The target is the addiction module toxin RelE.

Target sequence: MTPRTQEKLRYAVAILETVQPIPTKFVKKLTNTDFYELRVSVDNEVRVILFAADNENINLASSVVLLNGFVKKSTKDYDKEITKAINILRRLL

Starting nanobody binder, numbered sequentially along the chain: QLQLVESGGGLVQAGGSMRLSCAASRNSNVRIVGWHRQAPGKQRELVAKIIGRATDYADSVKGRFTISRDNTKNTVYLQMNSLKVEDTAVYYCAAISFRERQIYWGQGTQVTVSS

This is the structural model for those sequences.
Amino acid sequence: MTPRTQEKLRYAVAILETVQPIPTKFVKKLTNTDFYELRVSVDNEVRVILFAADNENINLASSVVLLNGFVKKSTKDYDKEITKAINILRRLL
Amino acid sequence: QLQLVESGGGLVQAGGSMRLSCAASRNSNVRIVGWHRQAPGKQRELVAKIIGRATDYADSVKGRFTISRDNTKNTVYLQMNSLKVEDTAVYYCAAISFRERQIYWGQGTQVTVSS
Repeated sequence: MTPRTQEKLRYAVAILETVQPIPTKFVKKLTNTDFYELRVSVDNEVRVILFAADNENINLASSVVLLNGFVKKSTKDYDKEITKAINILRRLL
Repeated sequence: QLQLVESGGGLVQAGGSMRLSCAASRNSNVRIVGWHRQAPGKQRELVAKIIGRATDYADSVKGRFTISRDNTKNTVYLQMNSLKVEDTAVYYCAAISFRERQIYWGQGTQVTVSS
């Protein structure tokens, strides 16, 4: 991950931690799933899958888990990345 | 801080049904919950888990057991149908707290299946 992308990730995480309600520029619900996406990109399509651990509504959750990151190339990437996110959570129990 | 209380266990005849409940003491921690069981002389094994809306089952119970959640009661259920003697065990619920970075376990509830 490039230094520029790392800076954008830190900024996006700082928004998650401090701003309510979380601006839709940064976080989008992935419809028909248990996940949200964190939008990290400025010039490219970097995403991180999020799980709101203690409330389905991310704006009400006290804990948000960052799971897999990826570069979005098409909408088909979401199915694969959501499956990876589920498998990450499955290993916790 | 998080407390999990299992209930619903007891004695049941083979072929019968039983529902276990796992009530969480706080409104926050029922999104990732698992049921485990431990039969005498065996290691504790995962039976079923629920992760948001996703469910997963051990092969030995697939088709017979169903895990579900009622968020309004902070309760997770295990519906057990077509019970067999080999299902006899102490059943434990477990929940993950990401805030506290630990897994919380209930006290366990005995399920005994008689032939």

All structures and effects on binding here are computed rather than measured, and rest on how a prediction judges each interface.

With the binder mutations Ile32 to Thr and Gly34 to Leu, is binding to the target tightened or loosened?

Result: Greatly loosened, by the look of the prediction, so the starting sequence remains the working design. In CDR1, Ile32 rests against target Phe51, Leu89 and Leu93, while Gly34 grazes that same Leu93. The mutant cannot be placed reliably. Threonine may be too polar for this greasy patch, or leucine may crowd it.

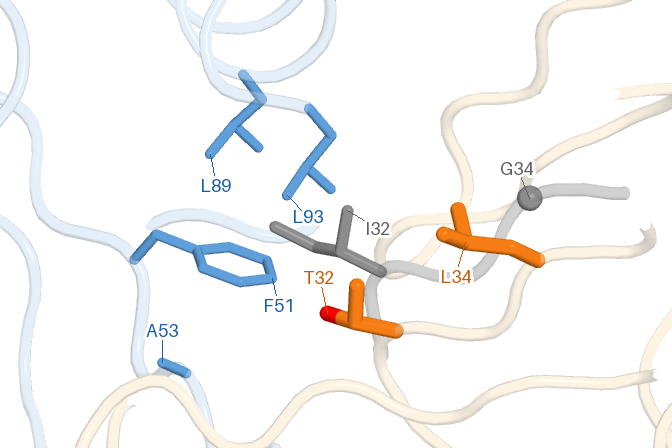
Ile32 to Thr and Gly34 to Leu near target Phe51, Leu89 and Leu93, with old side chains gray, new ones orange and target residues blue. In every panel, a dashed line is a polar contact in that particular model; the text goes by what most predictions agree on, which may be fewer bonds.

True or false: with Asn27 to Lys, Arg53 to Asp and Phe98 to Met, the binder no longer binds as well as the working design.

Result: True, it is predicted to bind far less well, and no trustworthy complex emerges. Binder Asn27 has no stable contact, but Arg53 forms a salt bridge with target Asp34, and Phe98 meets target Ala53, Val65 and Leu92. Repulsion between the two aspartates is one plausible cause.

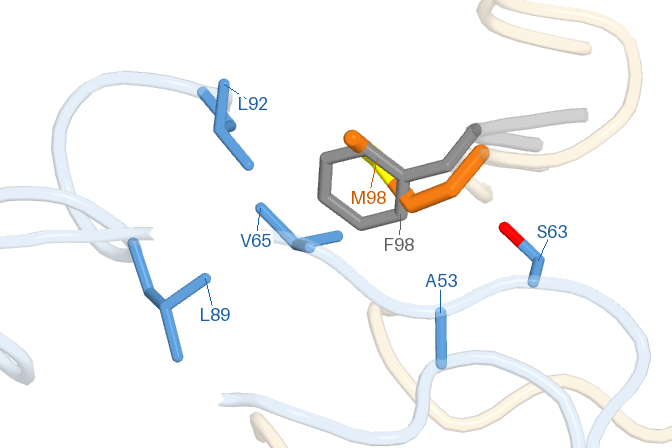
Phe98 to Met beside target Ala53, Val65 and Leu92.

Say what Val30 to Ser and Arg53 to Thr do to the interaction with the target.

Result: They tighten the modelled interaction, and both enter the working design. In CDR2, Thr53 replaces the salt bridge to target Asp34 with a hydrogen bond and keeps the backbone bond. Ser30 brushes target Ala53, and neighboring binder Arg31 gains a backbone hydrogen bond to that alanine. Either small hydroxyl side chain may help its loop settle.

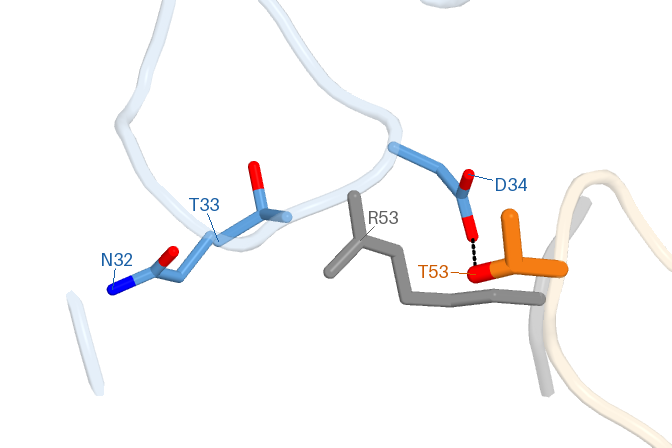
Arg53 to Thr beside target Asn32, Thr33 and Asp34.

Is this a worse binder than the working design after Ser30 to Val and Ile51 to Leu?

Result: Yes, it is predicted to bind worse. With valine back at position 30, binder Arg31 loses its new backbone bond to target Ala53, suggesting that serine supports this geometry better. In CDR2, Leu51 meets target Leu89 and Arg90 as isoleucine does, though its different shape could also matter.

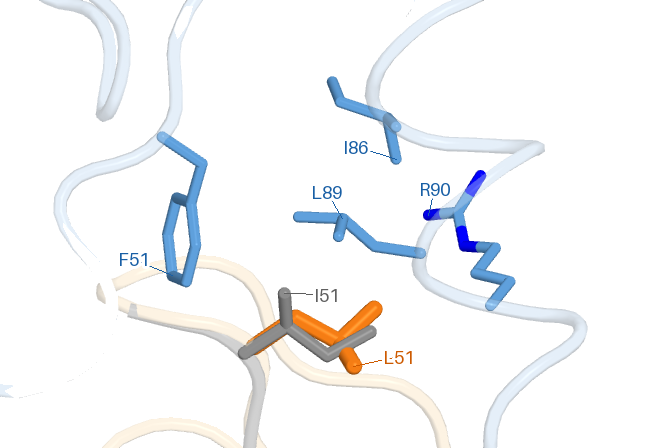
Ile51 to Leu near target Phe51, Leu89 and Arg90.

In brief, what is the expected effect of Ala54 to Leu, Ile96 to Leu and Ile103 to Thr on binding?

Result: They are expected to enhance binding, and all three are carried forward. Binder Ala54 only skims target Asp34, whereas Leu54 reaches Ile86 and Arg90 on a target helix. In CDR3, Leu96 still meets target Leu92 and Leu93, while Thr103 largely withdraws from the latter. The new helix packing is a likely contributor, but is not tested alone.

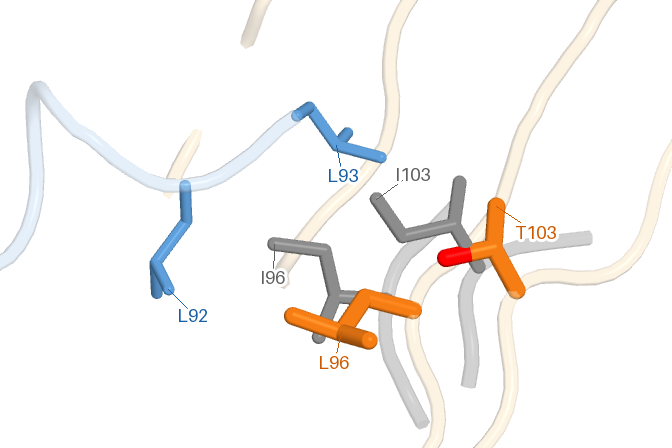
Ile96 to Leu and Ile103 to Thr beside target Leu92 and Leu93.

With Ile51 to Leu, Ala94 to Leu and Leu96 to Thr, is binding tightened or loosened?

Result: Sharply loosened, going by the prediction. Binder residue 51 leaves target Phe51 and Leu89 for Leu93, and binder residue 94 loses its faint contact. Thr96 gives up most of leucine's hold on target Leu92 and Leu93, probably leaving this hydrophobic end of the chain poorly covered.

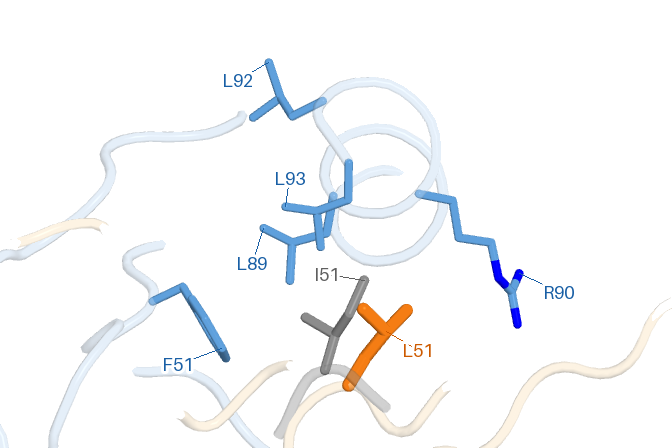
Ile51 to Leu among target Phe51, Leu89 and Leu93.

True or false: with Arg31 to Tyr and Thr53 to Lys, the binder falls short of the working design.

Result: True, computed binding is far weaker, with no dependable placement on the target. Binder Arg31 normally pairs with target Asp34, bonds to the backbone of target Ala52 and Ala53, and lies along the loop that follows. Tyrosine lacks its charge, and lysine lacks the hydroxyl that Thr53 offers the same aspartate. Either loss could be responsible.

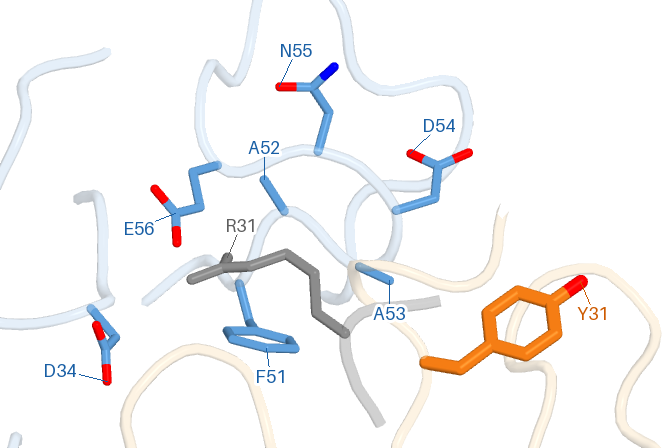
Arg31 to Tyr with target Asp34 and Phe51 through Glu56.

Say what Ser30 to Asn and Phe98 to Val do to the interaction.

Result: They loosen the predicted interaction. Asn30 brushes target Ala53 just as serine does. In CDR3, Phe98 lies against target Val65 and Leu92, whereas Val98 meets target Ile15, Ala53, Ser63 and Val65. These contacts do not clearly explain the decline, though the site may prefer a broad aromatic ring.

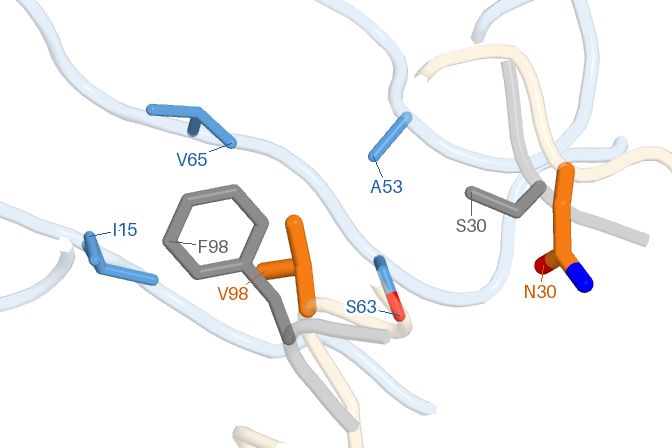
Phe98 to Val and Ser30 to Asn near target Ile15, Ala53, Ser63 and Val65, with the old binder laid onto the new pose.

Is this a worse binder than the working design after Lys49 to Met and Ile51 to Val?

Result: Yes, it binds worse in the model. In CDR2, Lys49 donates hydrogen bonds to the backbone of target Arg90 and Leu92; methionine can only lean on target Arg90 and Leu93. Val51 retains contact with target Phe51 and Leu89, so the missing polar bonds seem the likelier cause.

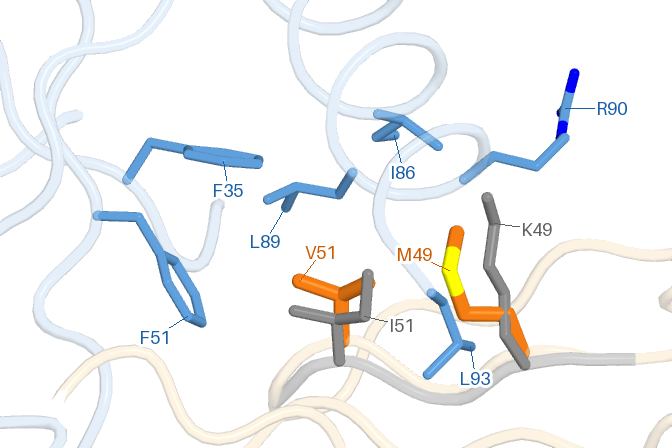
Lys49 to Met and Ile51 to Val near target Phe51, Leu89, Arg90 and Leu93, with the old binder laid onto the new pose.

Briefly, what effect should Gly52 to Ser and Asp56 to Pro have on binding?

Result: They are expected to diminish it greatly. Where glycine makes only light contact, Ser52 hydrogen bonds to target Asp34, but that aspartate loses its salt bridge with binder Arg31 and its bond to the Thr53 backbone. Pro56 also removes a salt bridge to target Arg90. The new bond appears to be a poor trade.

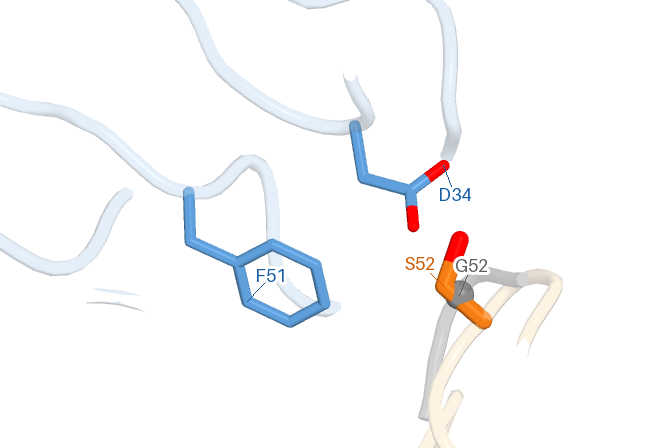
Gly52 to Ser beside target Asp34 and Phe51.

With Ile32 to Met and Arg99 to Gly, is binding tightened or loosened?

Result: Much loosened, according to the model. Ile32 spans target Phe51, Leu92 and Leu93, while Met32 keeps only the phenylalanine. Gly99 exchanges arginine's glancing contacts with target Ser62 and Ser63 for a backbone bond to the latter. Lost hydrophobic packing or a floppier CDR3 may outweigh that gain.

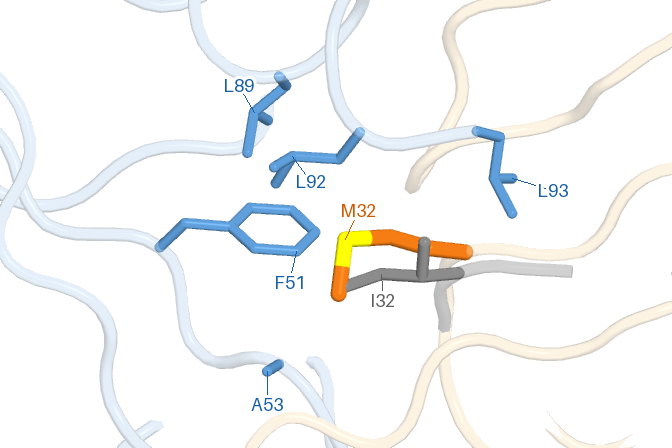
Ile32 to Met near target Phe51, Leu92 and Leu93.

True or false: with Ser30 to Leu and Ile32 to Leu, the binder no longer binds as well as the working design.

Result: True, it is predicted to bind less well. Leu30 loses serine's light touch on target Ala53. Like methionine, Leu32 holds target Phe51 but releases target Leu92 and Leu93, which suggests that isoleucine's branching matters here as well as its hydrophobicity.

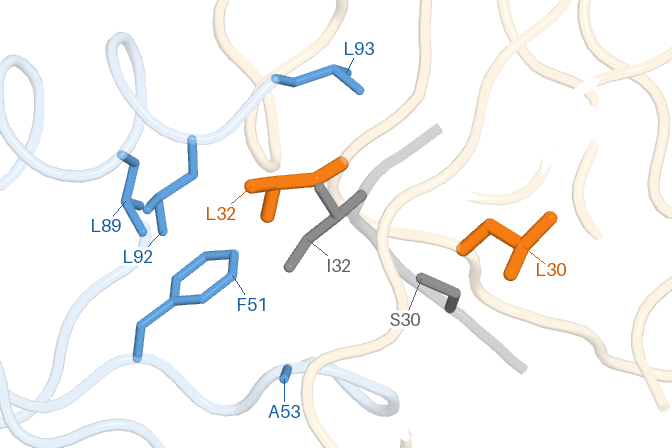
Ile32 to Leu and Ser30 to Leu near target Phe51, Ala53, Leu92 and Leu93.

Say what Gly52 to Val, Thr53 to Arg and Leu96 to Trp do to the interaction.

Result: They loosen the computed interaction. Val52 presses on target Asp34 and Phe51, and Arg53 replaces threonine's hydrogen bonds to that aspartate with a salt bridge, while binder Arg31 loses its own bridge. Trp96 still covers target Leu92 and Leu93, so the rearrangement around the aspartate is the more likely cost.

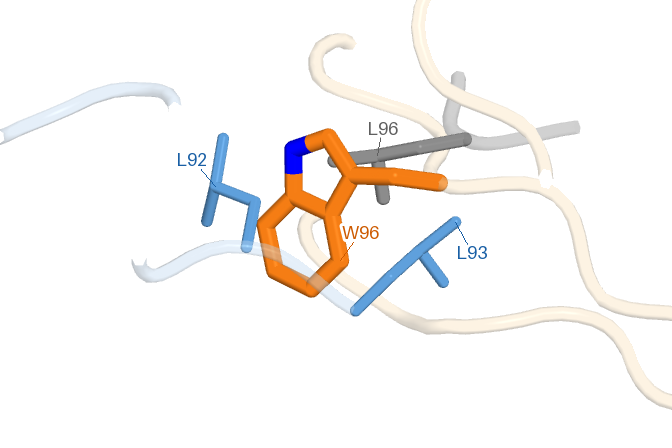
Leu96 to Trp beside target Leu92 and Leu93.

Is this a worse binder than the working design after Gly52 to Asn and Leu96 to Ile?

Result: Yes, predicted binding is far worse. Ile96 preserves contact with target Leu92 and Leu93. Asn52 hydrogen bonds to target Asp34, which again loses its salt bridge to binder Arg31 and its backbone bond from Thr53. A side chain at binder position 52 seems to displace better partners.

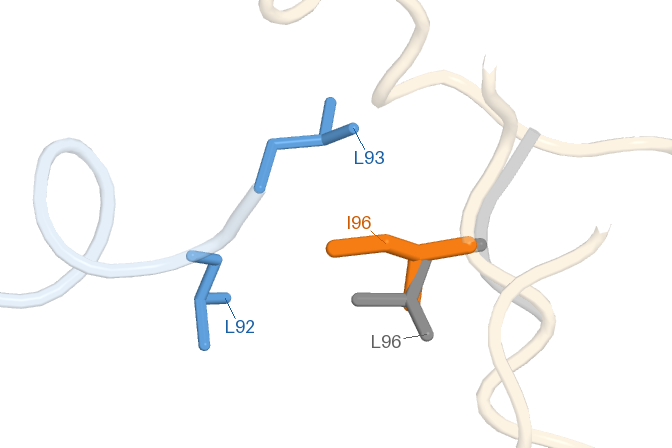
Leu96 to Ile beside target Leu92 and Leu93.

In short, what is the expected effect of Ser30 to Pro, Thr53 to Ile and Gln102 to Lys?

Result: They are expected to diminish binding. Pro30 still grazes target Ala53, and binder residue 102 has no lasting contact either way. Ile53 keeps the backbone bond and packing with target Asp34 but cannot form a side-chain hydrogen bond. That may contribute, as may binder Leu96 slipping off target Leu93.

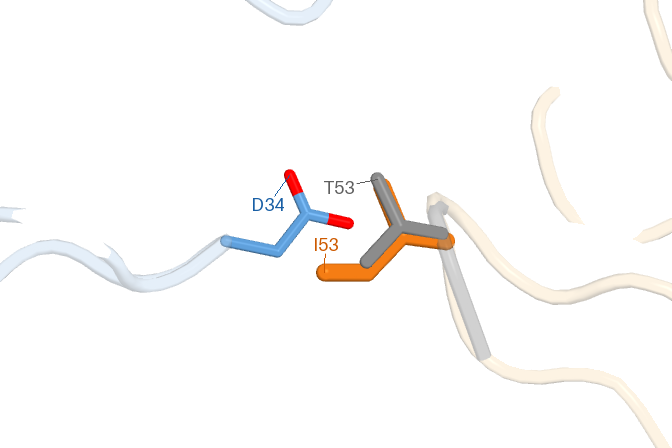
Thr53 to Ile beside target Asp34.

With Gly34 to Gln and Leu96 to Glu, is binding tightened or loosened?

Result: Greatly loosened, by the look of the model. Neither new side chain holds the target steadily, so glycine's light touch on target Leu93 and leucine's packing against target Leu92 and Leu93 disappear. Charged glutamate is probably a poor match for these leucines, and glutamine may add crowding.

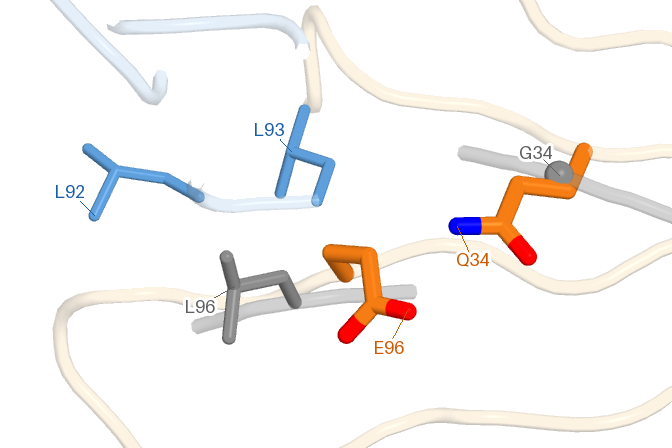
Leu96 to Glu and Gly34 to Gln near target Leu92 and Leu93.

True or false: with Val33 to Met and Phe98 to Trp, the binder falls short of the working design.

Result: False; it is predicted to bind better, and both mutations are kept. Trp98 lies on target Ala53 and Val65 instead of Val65 and Leu92, while Met33, like valine, only skims target Leu93. Elsewhere, binder Lys49, Leu54 and Asp56 add packing against target Leu93, Leu89 and Arg90, respectively, though binder Leu96 leaves target Leu93. The larger ring may improve the overall seating, but methionine could share the credit.

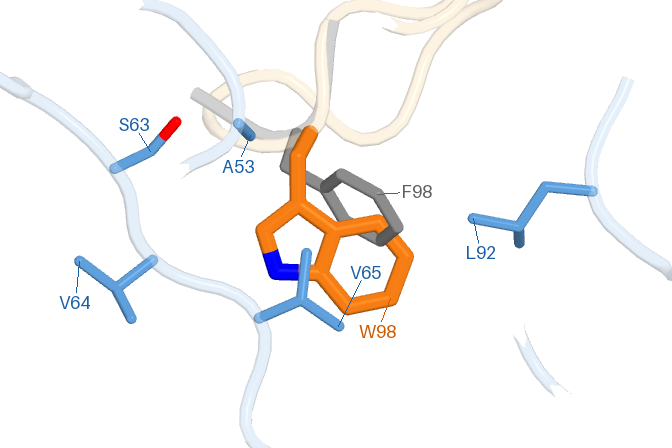
Phe98 to Trp near target Ala53, Val65 and Leu92.

Say what Arg31 to Ser and Ile51 to Leu do to the interaction.

Result: They severely loosen the predicted interaction, leaving no credible bound arrangement. Serine is too short to reproduce the reach of binder Arg31 and has no charge to pair with target Asp34. Leucine may also disturb the fit of binder residue 51 against target Phe51 and Leu89.

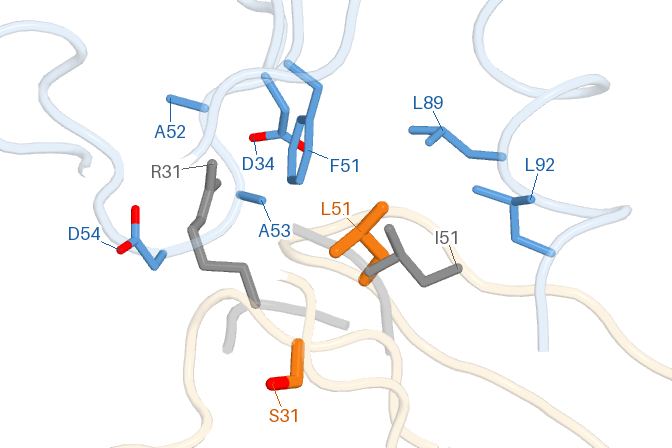
Arg31 to Ser and Ile51 to Leu near target Asp34, Phe51, Ala53 and Leu89.

Is this a worse binder than the working design after Gly34 to Tyr and Gly52 to Arg?

Result: Yes, modelled binding is far worse. Tyr34, like glycine, hardly meets target Leu93. Arg52 extends glycine's faint contacts into packing against target Asp34, Phe51 and Glu56, and bonds to the backbone of target Ala52. The binder shifts, and its Arg31 loses the salt bridge and its hold on target Phe51 and Ala52, as though the arginines compete for one site.

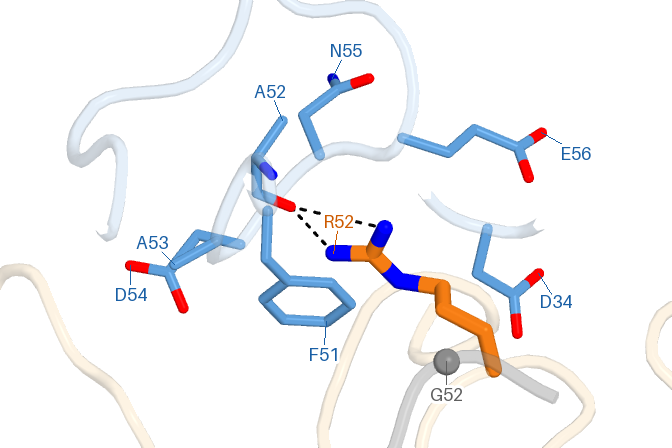
Gly52 to Arg near target Asp34, Phe51, Ala52 and Glu56.

The best design overall carries Val30 to Ser, Val33 to Met, Arg53 to Thr, Ala54 to Leu, Ile96 to Leu, Phe98 to Trp and Ile103 to Thr. It is predicted to bind far better than the start, with a confidently modelled interface.

Final sequence: QLQLVESGGGLVQAGGSMRLSCAASRNSNSRIMGWHRQAPGKQRELVAKIIGTLTDYADSVKGRFTISRDNTKNTVYLQMNSLKVEDTAVYYCAALSWRERQTYWGQGTQVTVSS

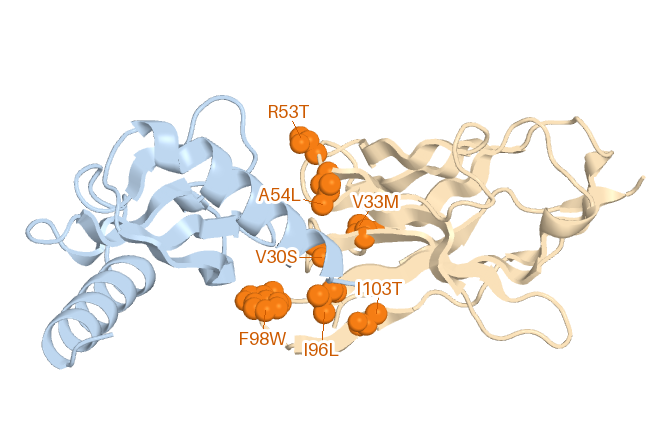
The whole final complex, with the target pale blue, the binder pale orange and side chains that differ from the start as orange spheres.

The predictions favor a binder that joins a precise polar network to well-fitted hydrophobic packing, although each preference is inferred from mutations made in groups. The network centers on target Asp34. Binder Arg31 supplies the salt bridge and grips the nearby target backbone, Thr53 adds hydrogen bonds, and Gly52 leaves room for both. A small serine is favored at binder position 30.

For the hydrophobic surface formed by target Phe51, Ile86, Leu89, Leu92 and Leu93, the predictions favor isoleucine at binder positions 32 and 51 and leucine at 54 and 96. They also favor a large aromatic residue at 98, against target Ala53 and Val65. At the edge, binder Lys49 bonds to the backbone near the end of the target helix, and Asp56 pairs with target Arg90.

The predictions disfavor replacing binder Arg31 or Lys49, adding side chains at binder Gly34 or Gly52, putting an acid at 53 or a polar residue at 32 or 96, and treating leucine as interchangeable with isoleucine at 32 or 51. A new contact appears to be worth little when it displaces an established one.